Fitting a minibinder to a DinB-like protein

A helical surface that mixes small nonpolar side chains with charged ones poses a problem of desolvation. Covering its hydrocarbon can pay, but any charge stripped of water along the way needs a new partner. A bacterial DinB-like domain-containing protein presented such a surface to a helical minibinder of 76 residues.

The target sequence was: MSDTFAPGARAGIDFEGRLDDIRRRLDEVAPAPLPAGLTDPDPGGEERWEAAQVWAHMAEFVGYWHDQLRSVIAEYAGDPVPFGRTKRDAARIAAIELGRHEPVDELARRTREALAAVTGDLAGLSTAEWKAAGLHETVGVMDLEAIVERFIVGHMEEHLDQLKGLATATATATD

The binder began as: SAALEREMYRLIERLAEIDPGLAERVRRIVAAGQELAAENAARAGRRSRRRRGRLSDPLTRAIIEHLRRRIALKTR

Here is the predicted structure of the unmutated complex.
């Protein structure tokens, strides 16, 4: 029987395969015209985004959470390491609002580069490193597996789903 | 920090020479961030001799990175 948060040992958590699928999905959506419309509000949130804002966010958050992951690994010595931010973080908000005016091909390039860096780092982590834990201000204690799932892999999947949803709605409206 | 702020404003002026509309949008984001910082300090009960809030270093770095990318694209 494995521990609840044992990294890489859990069936159903295949970060390598999911990151490869995320890369494939990015390559498919990046050359497509930006869809019109606004995303649905997230549960507990009120903000709805244009596709350009989703792109700007993807291009910024992967690198941000990768740096946070690396800090947690480097600083962990038995006590969970404070890390992260909330959606009200000013640098996050600025990156979205400034980045939404950048060319999509540049945002896609940055997103791919950040994902490649995370993928390489995760492949090299030892069993000991996977046991590191962070303390998030609103989520609480999280081991590395939970951090990667919530803030990187699952987060990317959610935003790619948002872009797909906008594209589907746009295609329906133009019929 | 003061050094990061000086670099940010230098880059805004540089961008204003090549894309004044985008430079103005950046100035508005900076001003909004300074207002929020001042509001948060007042809400926390901190007294400040500064008339405007100070942007955090992470926010200032994010703006600098954006400015550098936009200037590089315009001068390629």
């Amino acid at each position: 029987m494995s521990d609840t948060f044992a990294p890489g040992a859990r069936a159903g958590i295949d970060f390598e395969g999911r990151l490869d699928d995320i890369r494939r999905r990015l390559d498919e959506v990046a050359p497509a015209p930006l869809p019109a419309g606004l995303t649905d509000p997230d549960p507990g949130g009120e903000e709805r985004w244009e596709a350009a804002q989703v792109w700007a966010h993807m291009a910024e958050f992967v690198g941000y959470w990768h740096d946070q992951l690396r800090s947690v690994i480097a600083e962990y010595a038995g006590d969970p390491v404070p890390f992260g931010r909330t959606k009200r973080d000013a640098a996050r908000i600025a990156a979205i609002e400034l980045g939404r005016h950048e060319p999509v091909d540049e945002l896609a390039r940055r997103t791919r580069e950040a994902l490649a860096a995370v993928t390489g780092d995760l492949a090299g982590l030892s069993t000991a490193e996977w046991k590191a834990a962070g303390l998030h201000e609103t989520v609480g204690v999280m081991d590395l597996e939970a951090i990667v799932e919530r803030f990187i892999v699952g987060h990317m999947e959610e935003h790619l789903d948002q872009l797909k949803g906008l594209a589907t709605a746009t295609a329906t409206a133009t019929d | 920090s003061a050094a990061l702020e000086r670099e940010m404003y230098r880059l805004i002026e540089r961008l204003a020479e090549i894309d004044p509309g985008l430079a103005e949008r950046v100035r508005r984001i900076v001003a909004a961030g300074q207002e929020l910082a001042a509001e948060n300090a007042a809400r926390a009960g901190r007294r400040s001799r500064r008339r405007r809030g100070r942007l955090s270093d992470p926010l200032t770095r994010a703006i600098i990175e954006h400015l550098r990318r936009r200037i590089a694209l315009k001068t390629r």

All structures and outcomes here were computed rather than measured, so each statement about binding is a prediction drawn from a modelled interface. Each mutant was made from, and compared with, the best design so far, called the reference. Mutations always refer to the binder. The first reference was the starting design, which could not be placed on the target with confidence.

Swapped into the reference, H66N impaired predicted binding. The mutation replaced an imidazole ring in the binder's third helix with a smaller amide. Neither version had a dependable position on the target, so no particular contact could be blamed, and His66 stayed.

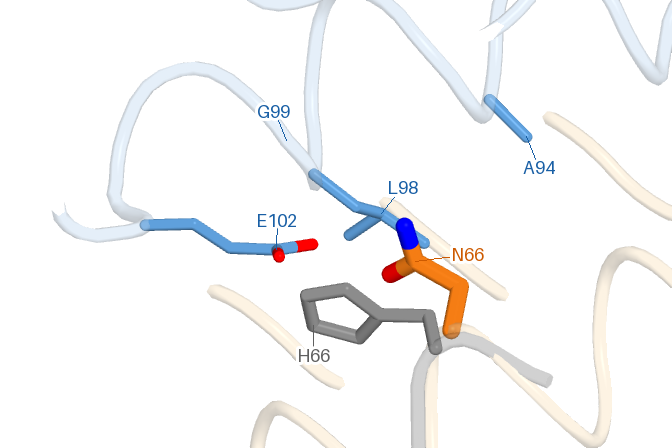
H66N is shown near target Ala94, Leu98, Gly99 and Glu102, with the old side chain in gray, the new one in orange and the target's residues in blue. Each close-up shows one of several predicted models, with close polar atoms joined by dashes; a bond that most other predictions lack is treated as absent in the text.

Carrying R70K, the binder was predicted to bind worse than the reference. Lysine preserved the positive charge and flexibility of arginine at this third-helix position. The placement remained uncertain, leaving the decline unexplained, and the mutation was dropped.

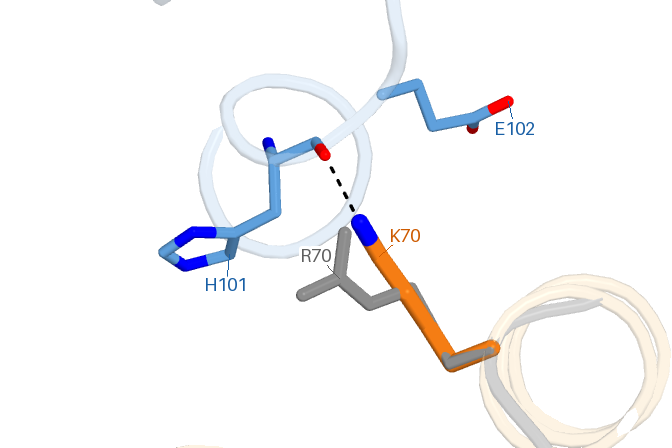
R70K is shown near target His101 and Glu102, with the old binder laid onto the new pose.

With R69A, the modelled complex weakened. Alanine suits a helix well, but it removed both the charge and the reach of the binder's Arg69. There were no trustworthy contacts before or after to show which mattered, and the arginine was retained.

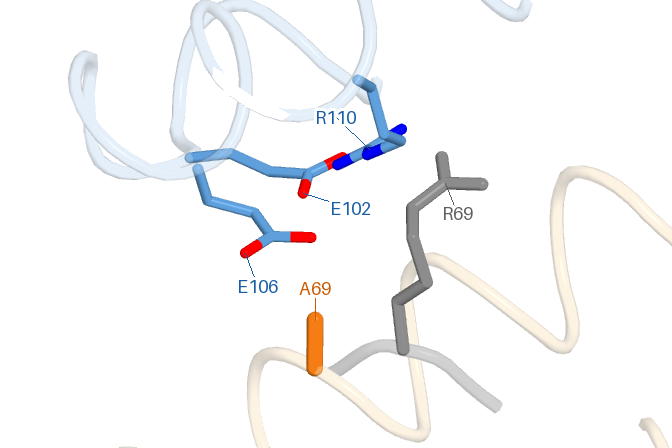
R69A is shown with target Glu102, Glu106 and Arg110.

In a word, the prediction for V26Y was worse. A compact valine in the binder's second helix gave way to a large aromatic ring bearing a hydroxyl. The bulk may have been hard to accommodate, but the mutant had no reliable binding geometry in which to check this. It was set aside.

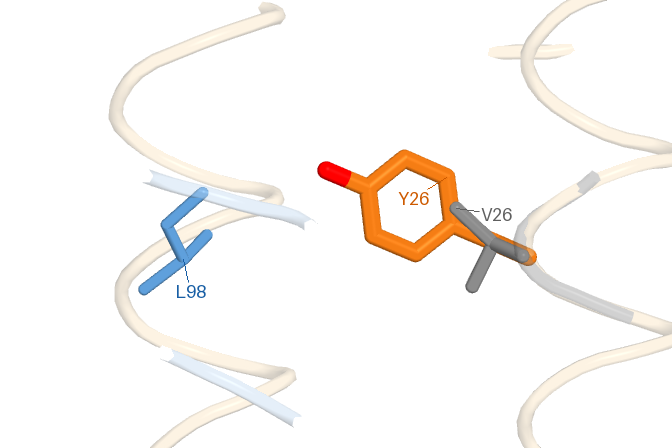
V26Y is shown beside target Leu98, with the old binder laid onto the new pose.

R69Q pointed to a possible loss of affinity, with predicted binding below that of the reference. Glutamine restored much of the length that alanine had lacked, though not the charge, and the binder still found no definite seat. The two mutants together hinted that the charge at position 69 was useful. The starting design remained the reference.

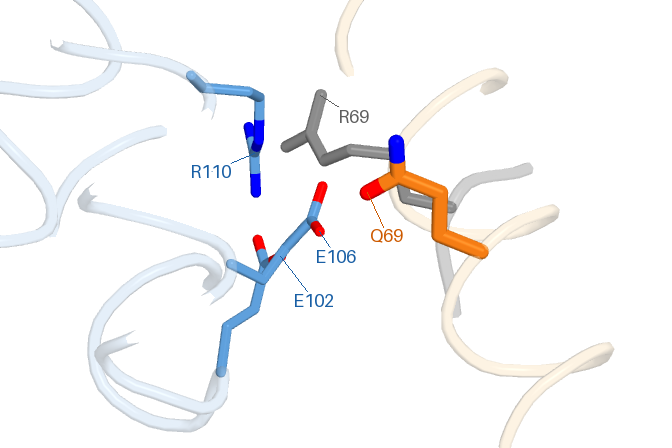
R69Q is shown with target Glu102, Glu106 and Arg110.

Introduced into the reference, R70L greatly boosted predicted binding. The binder now took up a well-defined position, with its new Leu70 resting against target Leu98 and His101. Arginine and lysine are costly to remove from water, whereas leucine gains from being covered. The likely explanation was that this part of the third helix faced a nonpolar patch and could settle once it offered hydrocarbon in return. This mutant became the reference.

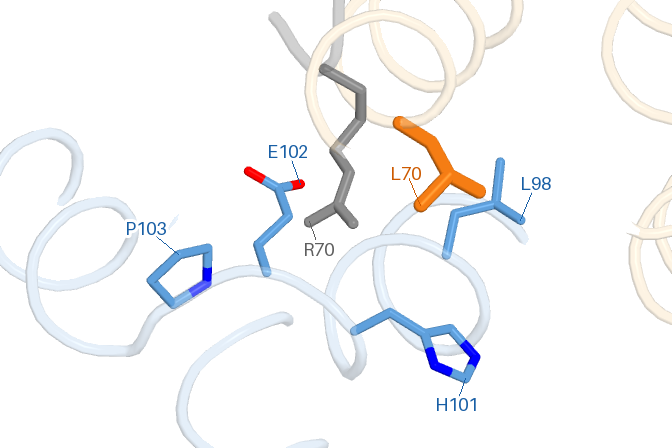
R70L is shown among target Leu98, His101, Glu102 and Pro103.

With S48P added, the binder was expected to bind better than the reference. Position 48 lay in a binder loop, where neither serine nor proline made lasting contact with the target. Elsewhere, a close approach between binder Arg25 and target Arg100, both positive, disappeared. Proline restricts the backbone and may have steadied the loop or subtly adjusted the helices, but the contacts did not establish a mechanism. The reference now carried S48P+R70L.

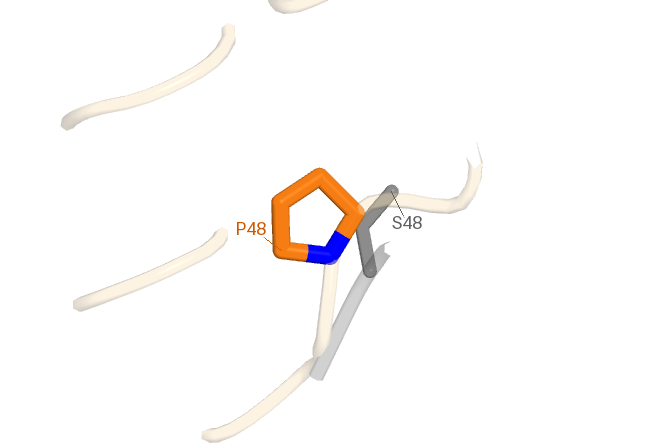
S48P is shown with no target residue close enough to be drawn.

Owing to I29V, the complex was predicted to weaken. From the second helix, binder Ile29 had covered target Ala90, Ile93, Ala94 and Glu97. Valine, shorter by one carbon, met Ala94 and Leu98 instead, and the whole binder shifted. Its Leu22 left target Leu98, its Arg25 no longer lay against Glu97, and its Ile63 left Ala90. Binder Leu70 regained a contact with His101, but binder Arg43 came near the like charge of target Arg88. Alanines leave a shallow hollow on a helix, which isoleucine probably filled more completely. Ile29 was kept.

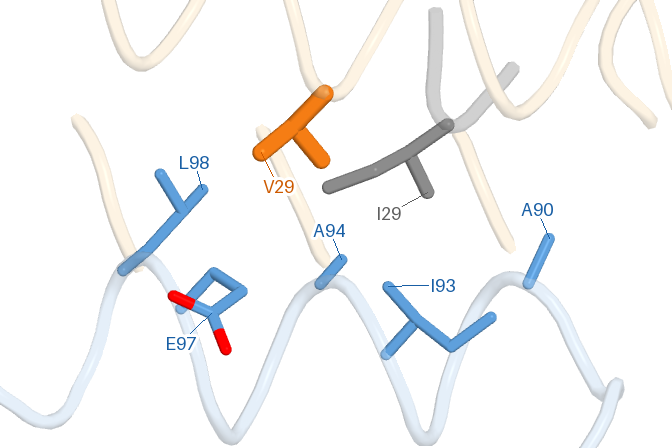
I29V is shown with target Ala90, Ile93, Ala94, Glu97 and Leu98.

The computed verdict on E39H was much worse. Glu39, farther along the binder's second helix, had formed a salt bridge with Arg88 in a target loop. Histidine, shorter and mostly neutral, made no persistent contact. The binder moved, giving up the packing of its Leu22, Arg25 and Ile29 on target Leu98, Glu97 and Ala90, respectively. New contacts from Ile29 to target Leu98 and from Leu70 to target His101 evidently did not compensate, and the mutation was rejected.

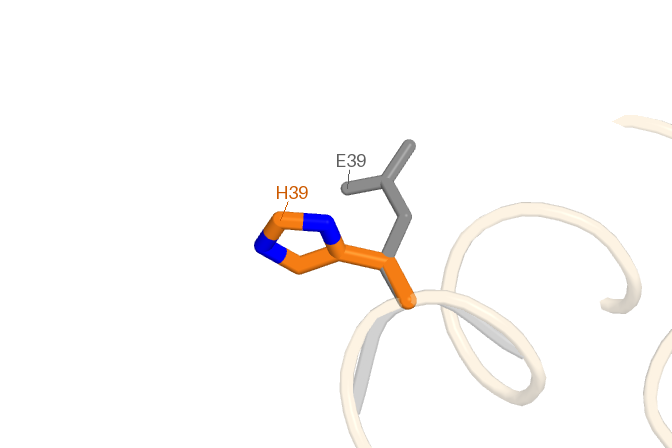
E39H is shown with the old binder laid onto the new pose and no target residue near enough to be drawn.

For E39P, the prediction was a large loss of affinity. The salt bridge to target Arg88 again vanished, with nothing in its place. Binder Leu22 and Arg25 lost the same packing as before, and Ile29 traded target Ala90 for Leu98. Proline may also have strained the helix, since it lacks a backbone amide hydrogen. However, a large decline with two such different residues suggested a common cause in the missing carboxylate. Glu39 stayed.

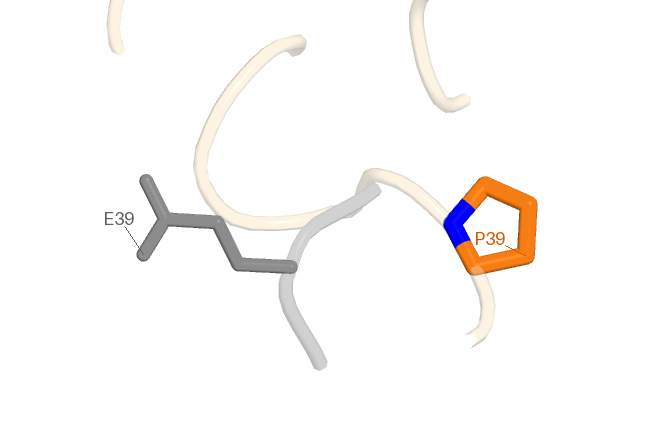
E39P is shown with the old binder laid onto the new pose and no target residue within drawing range.

Placed in the reference, L36D severely impaired predicted binding. Binder Leu36, one helical turn from Glu39, had lain against target Arg88. An acid might seem a natural partner for arginine, yet the short aspartate only grazed it. The binder shifted, again losing packing at Leu22 and Arg25 while Ile29 moved from target Ala90 to Leu98. Arginine has a hydrocarbon stem as well as a charged tip, and position 36 apparently served better as a nonpolar cover than as another charge. The leucine was retained.

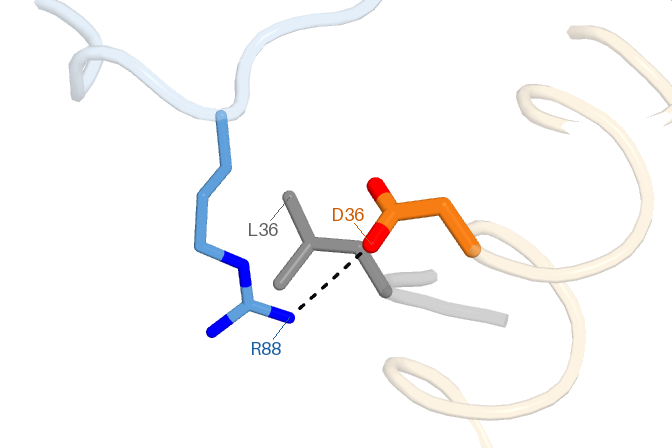
L36D is shown beside target Arg88.

Bearing L70E, the binder was predicted to bind far worse than the reference. Its Leu70 had packed against target Leu98, and with glutamate there it could no longer be positioned reliably. Arginine, lysine and glutamate had now all given uncertain placements. The difficulty therefore seemed to be charge of either sign beside a hydrophobic patch, and Leu70 was kept.

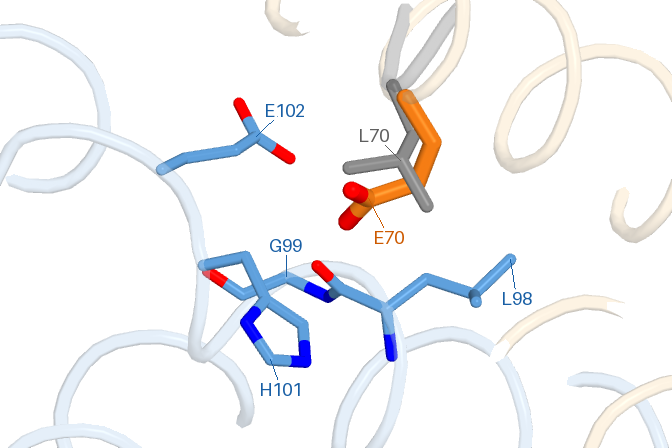
L70E is shown near target Leu98, Gly99, His101 and Glu102, with the mutant laid onto the earlier design's pose.

When H66N was made in the S48P+R70L background, the modelled complex strengthened. Binder His66 had touched target Ala95 and Leu98, and Asn66 touched the same residues. The smaller side chain may have fitted more comfortably, although the contacts alone did not explain the gain. This same mutation had been unfavorable in the starting design, so a result obtained before a binder has a settled position need not hold afterward. The reference became S48P+H66N+R70L.

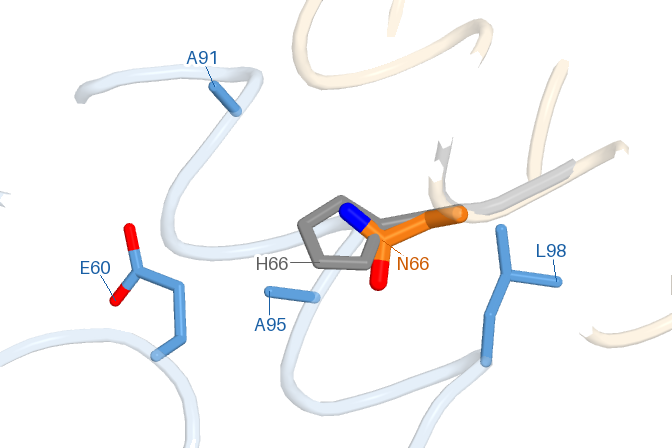
H66N is shown with target Glu60, Ala91, Ala95 and Leu98.

Summed up briefly, the prediction for L67W was far worse. Leu67, in the binder's third helix, had been among the side chains gathered around target Leu98. With tryptophan in its place, the binder lost its well-defined position. The large, rigid indole probably crowded a space that leucine already filled, which suggested that shape mattered as well as hydrophobicity. The mutation was discarded.

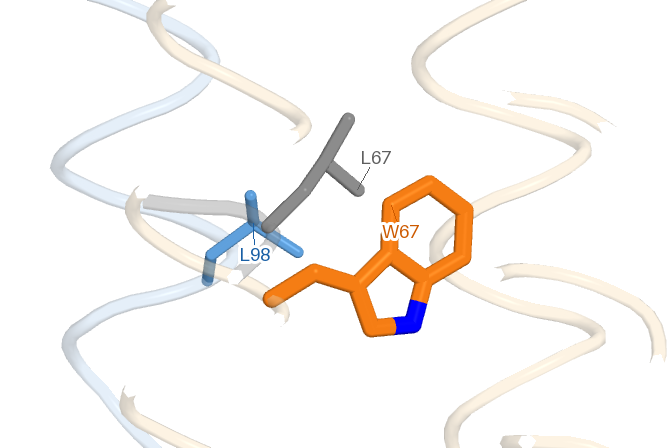
L67W is shown beside target Leu98.

N40Y registered as probably neutral for predicted affinity. Asn40, in the binder's second helix, had only brushed Glu137 in a target loop, whereas tyrosine packed against that residue and formed a hydrogen bond to it. An exposed glutamate is already well served by water, so the new bond may merely have replaced an equivalent one. The added contact brought no clear benefit, and Asn40 stayed.

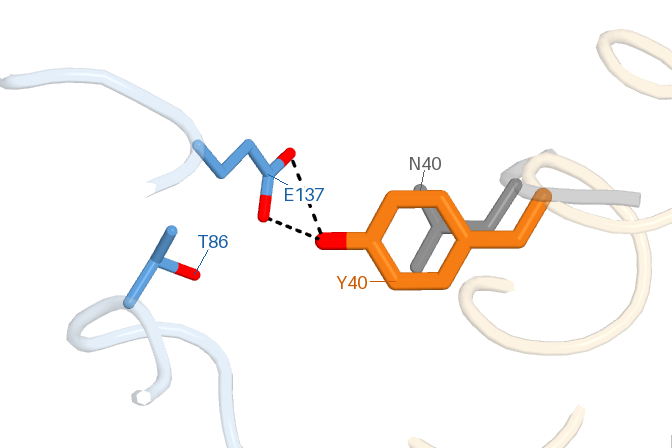
N40Y is shown with target Thr86 and Glu137.

Substituted into the reference, L15V left predicted binding essentially unchanged. Leu15, in the binder's first helix, had made only glancing contact with target Leu98. The shorter valine lost it, while binder Leu70 picked up a contact with target His101. Position 15 appeared to contribute little to the interface, and the reference was unchanged.

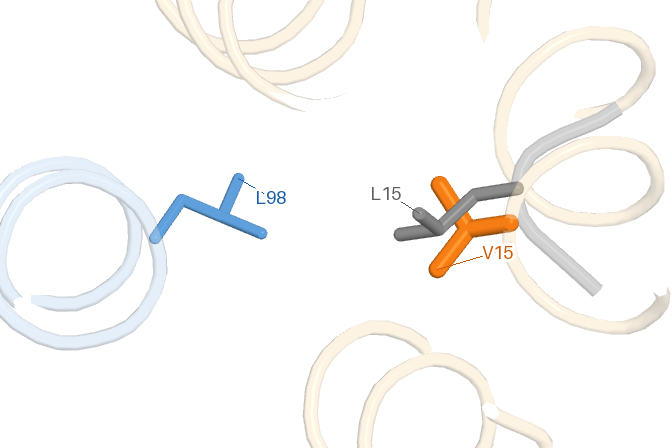
L15V is shown near target Leu98.

The best design overall was S48P+H66N+R70L, which had a confidently modelled interface and was predicted to bind far better than the starting design.

Its sequence was: SAALEREMYRLIERLAEIDPGLAERVRRIVAAGQELAAENAARAGRRPRRRRGRLSDPLTRAIIENLRRLIALKTR

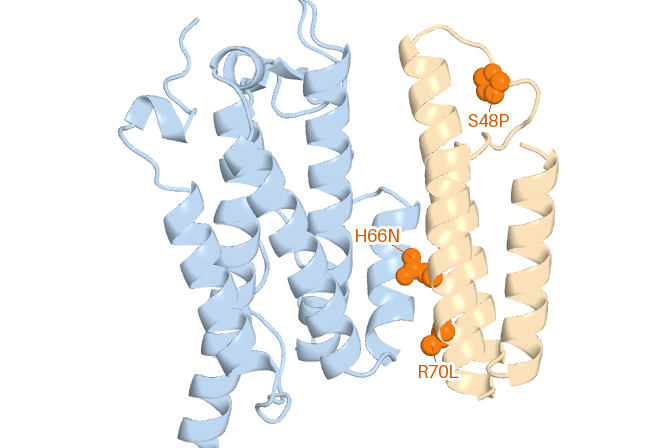
The whole final complex is shown with the target in pale blue, the binder in pale orange and the side chains that differ from the start as orange spheres.

For this target, the predictions favored a close-fitting aliphatic surface centered on its Leu98. Binder Leu22, Val26, Leu67 and Leu70 surrounded that residue, with leucine at position 70 giving the largest gain. Asparagine was preferred to histidine at position 66, against target Ala95 and Leu98, once the binder was seated. Isoleucine at position 29 covered the stretch from target Ala90 to Glu97, while binder Leu59 and Ile63 rested on Ala90 and Ala91, and Leu73 on Glu102 and Pro103, although those last three binder positions were never varied.

Around this core, the models favored complementary charges. Target Arg88 was best met by a glutamate at binder position 39 together with a leucine at 36. Binder Arg25 paired with target Glu97, and binder Arg69 with target Glu102 despite lying near the like charge of Arg110. Proline was favored at loop position 48, away from the target, while the changes tried at 15 and 40 made little difference. The predictions argued against charge at position 70, tryptophan at 67, valine at 29, aspartate at 36 and loss of the acid at 39, and more tentatively against tyrosine at 26 or removal of the charge at 69.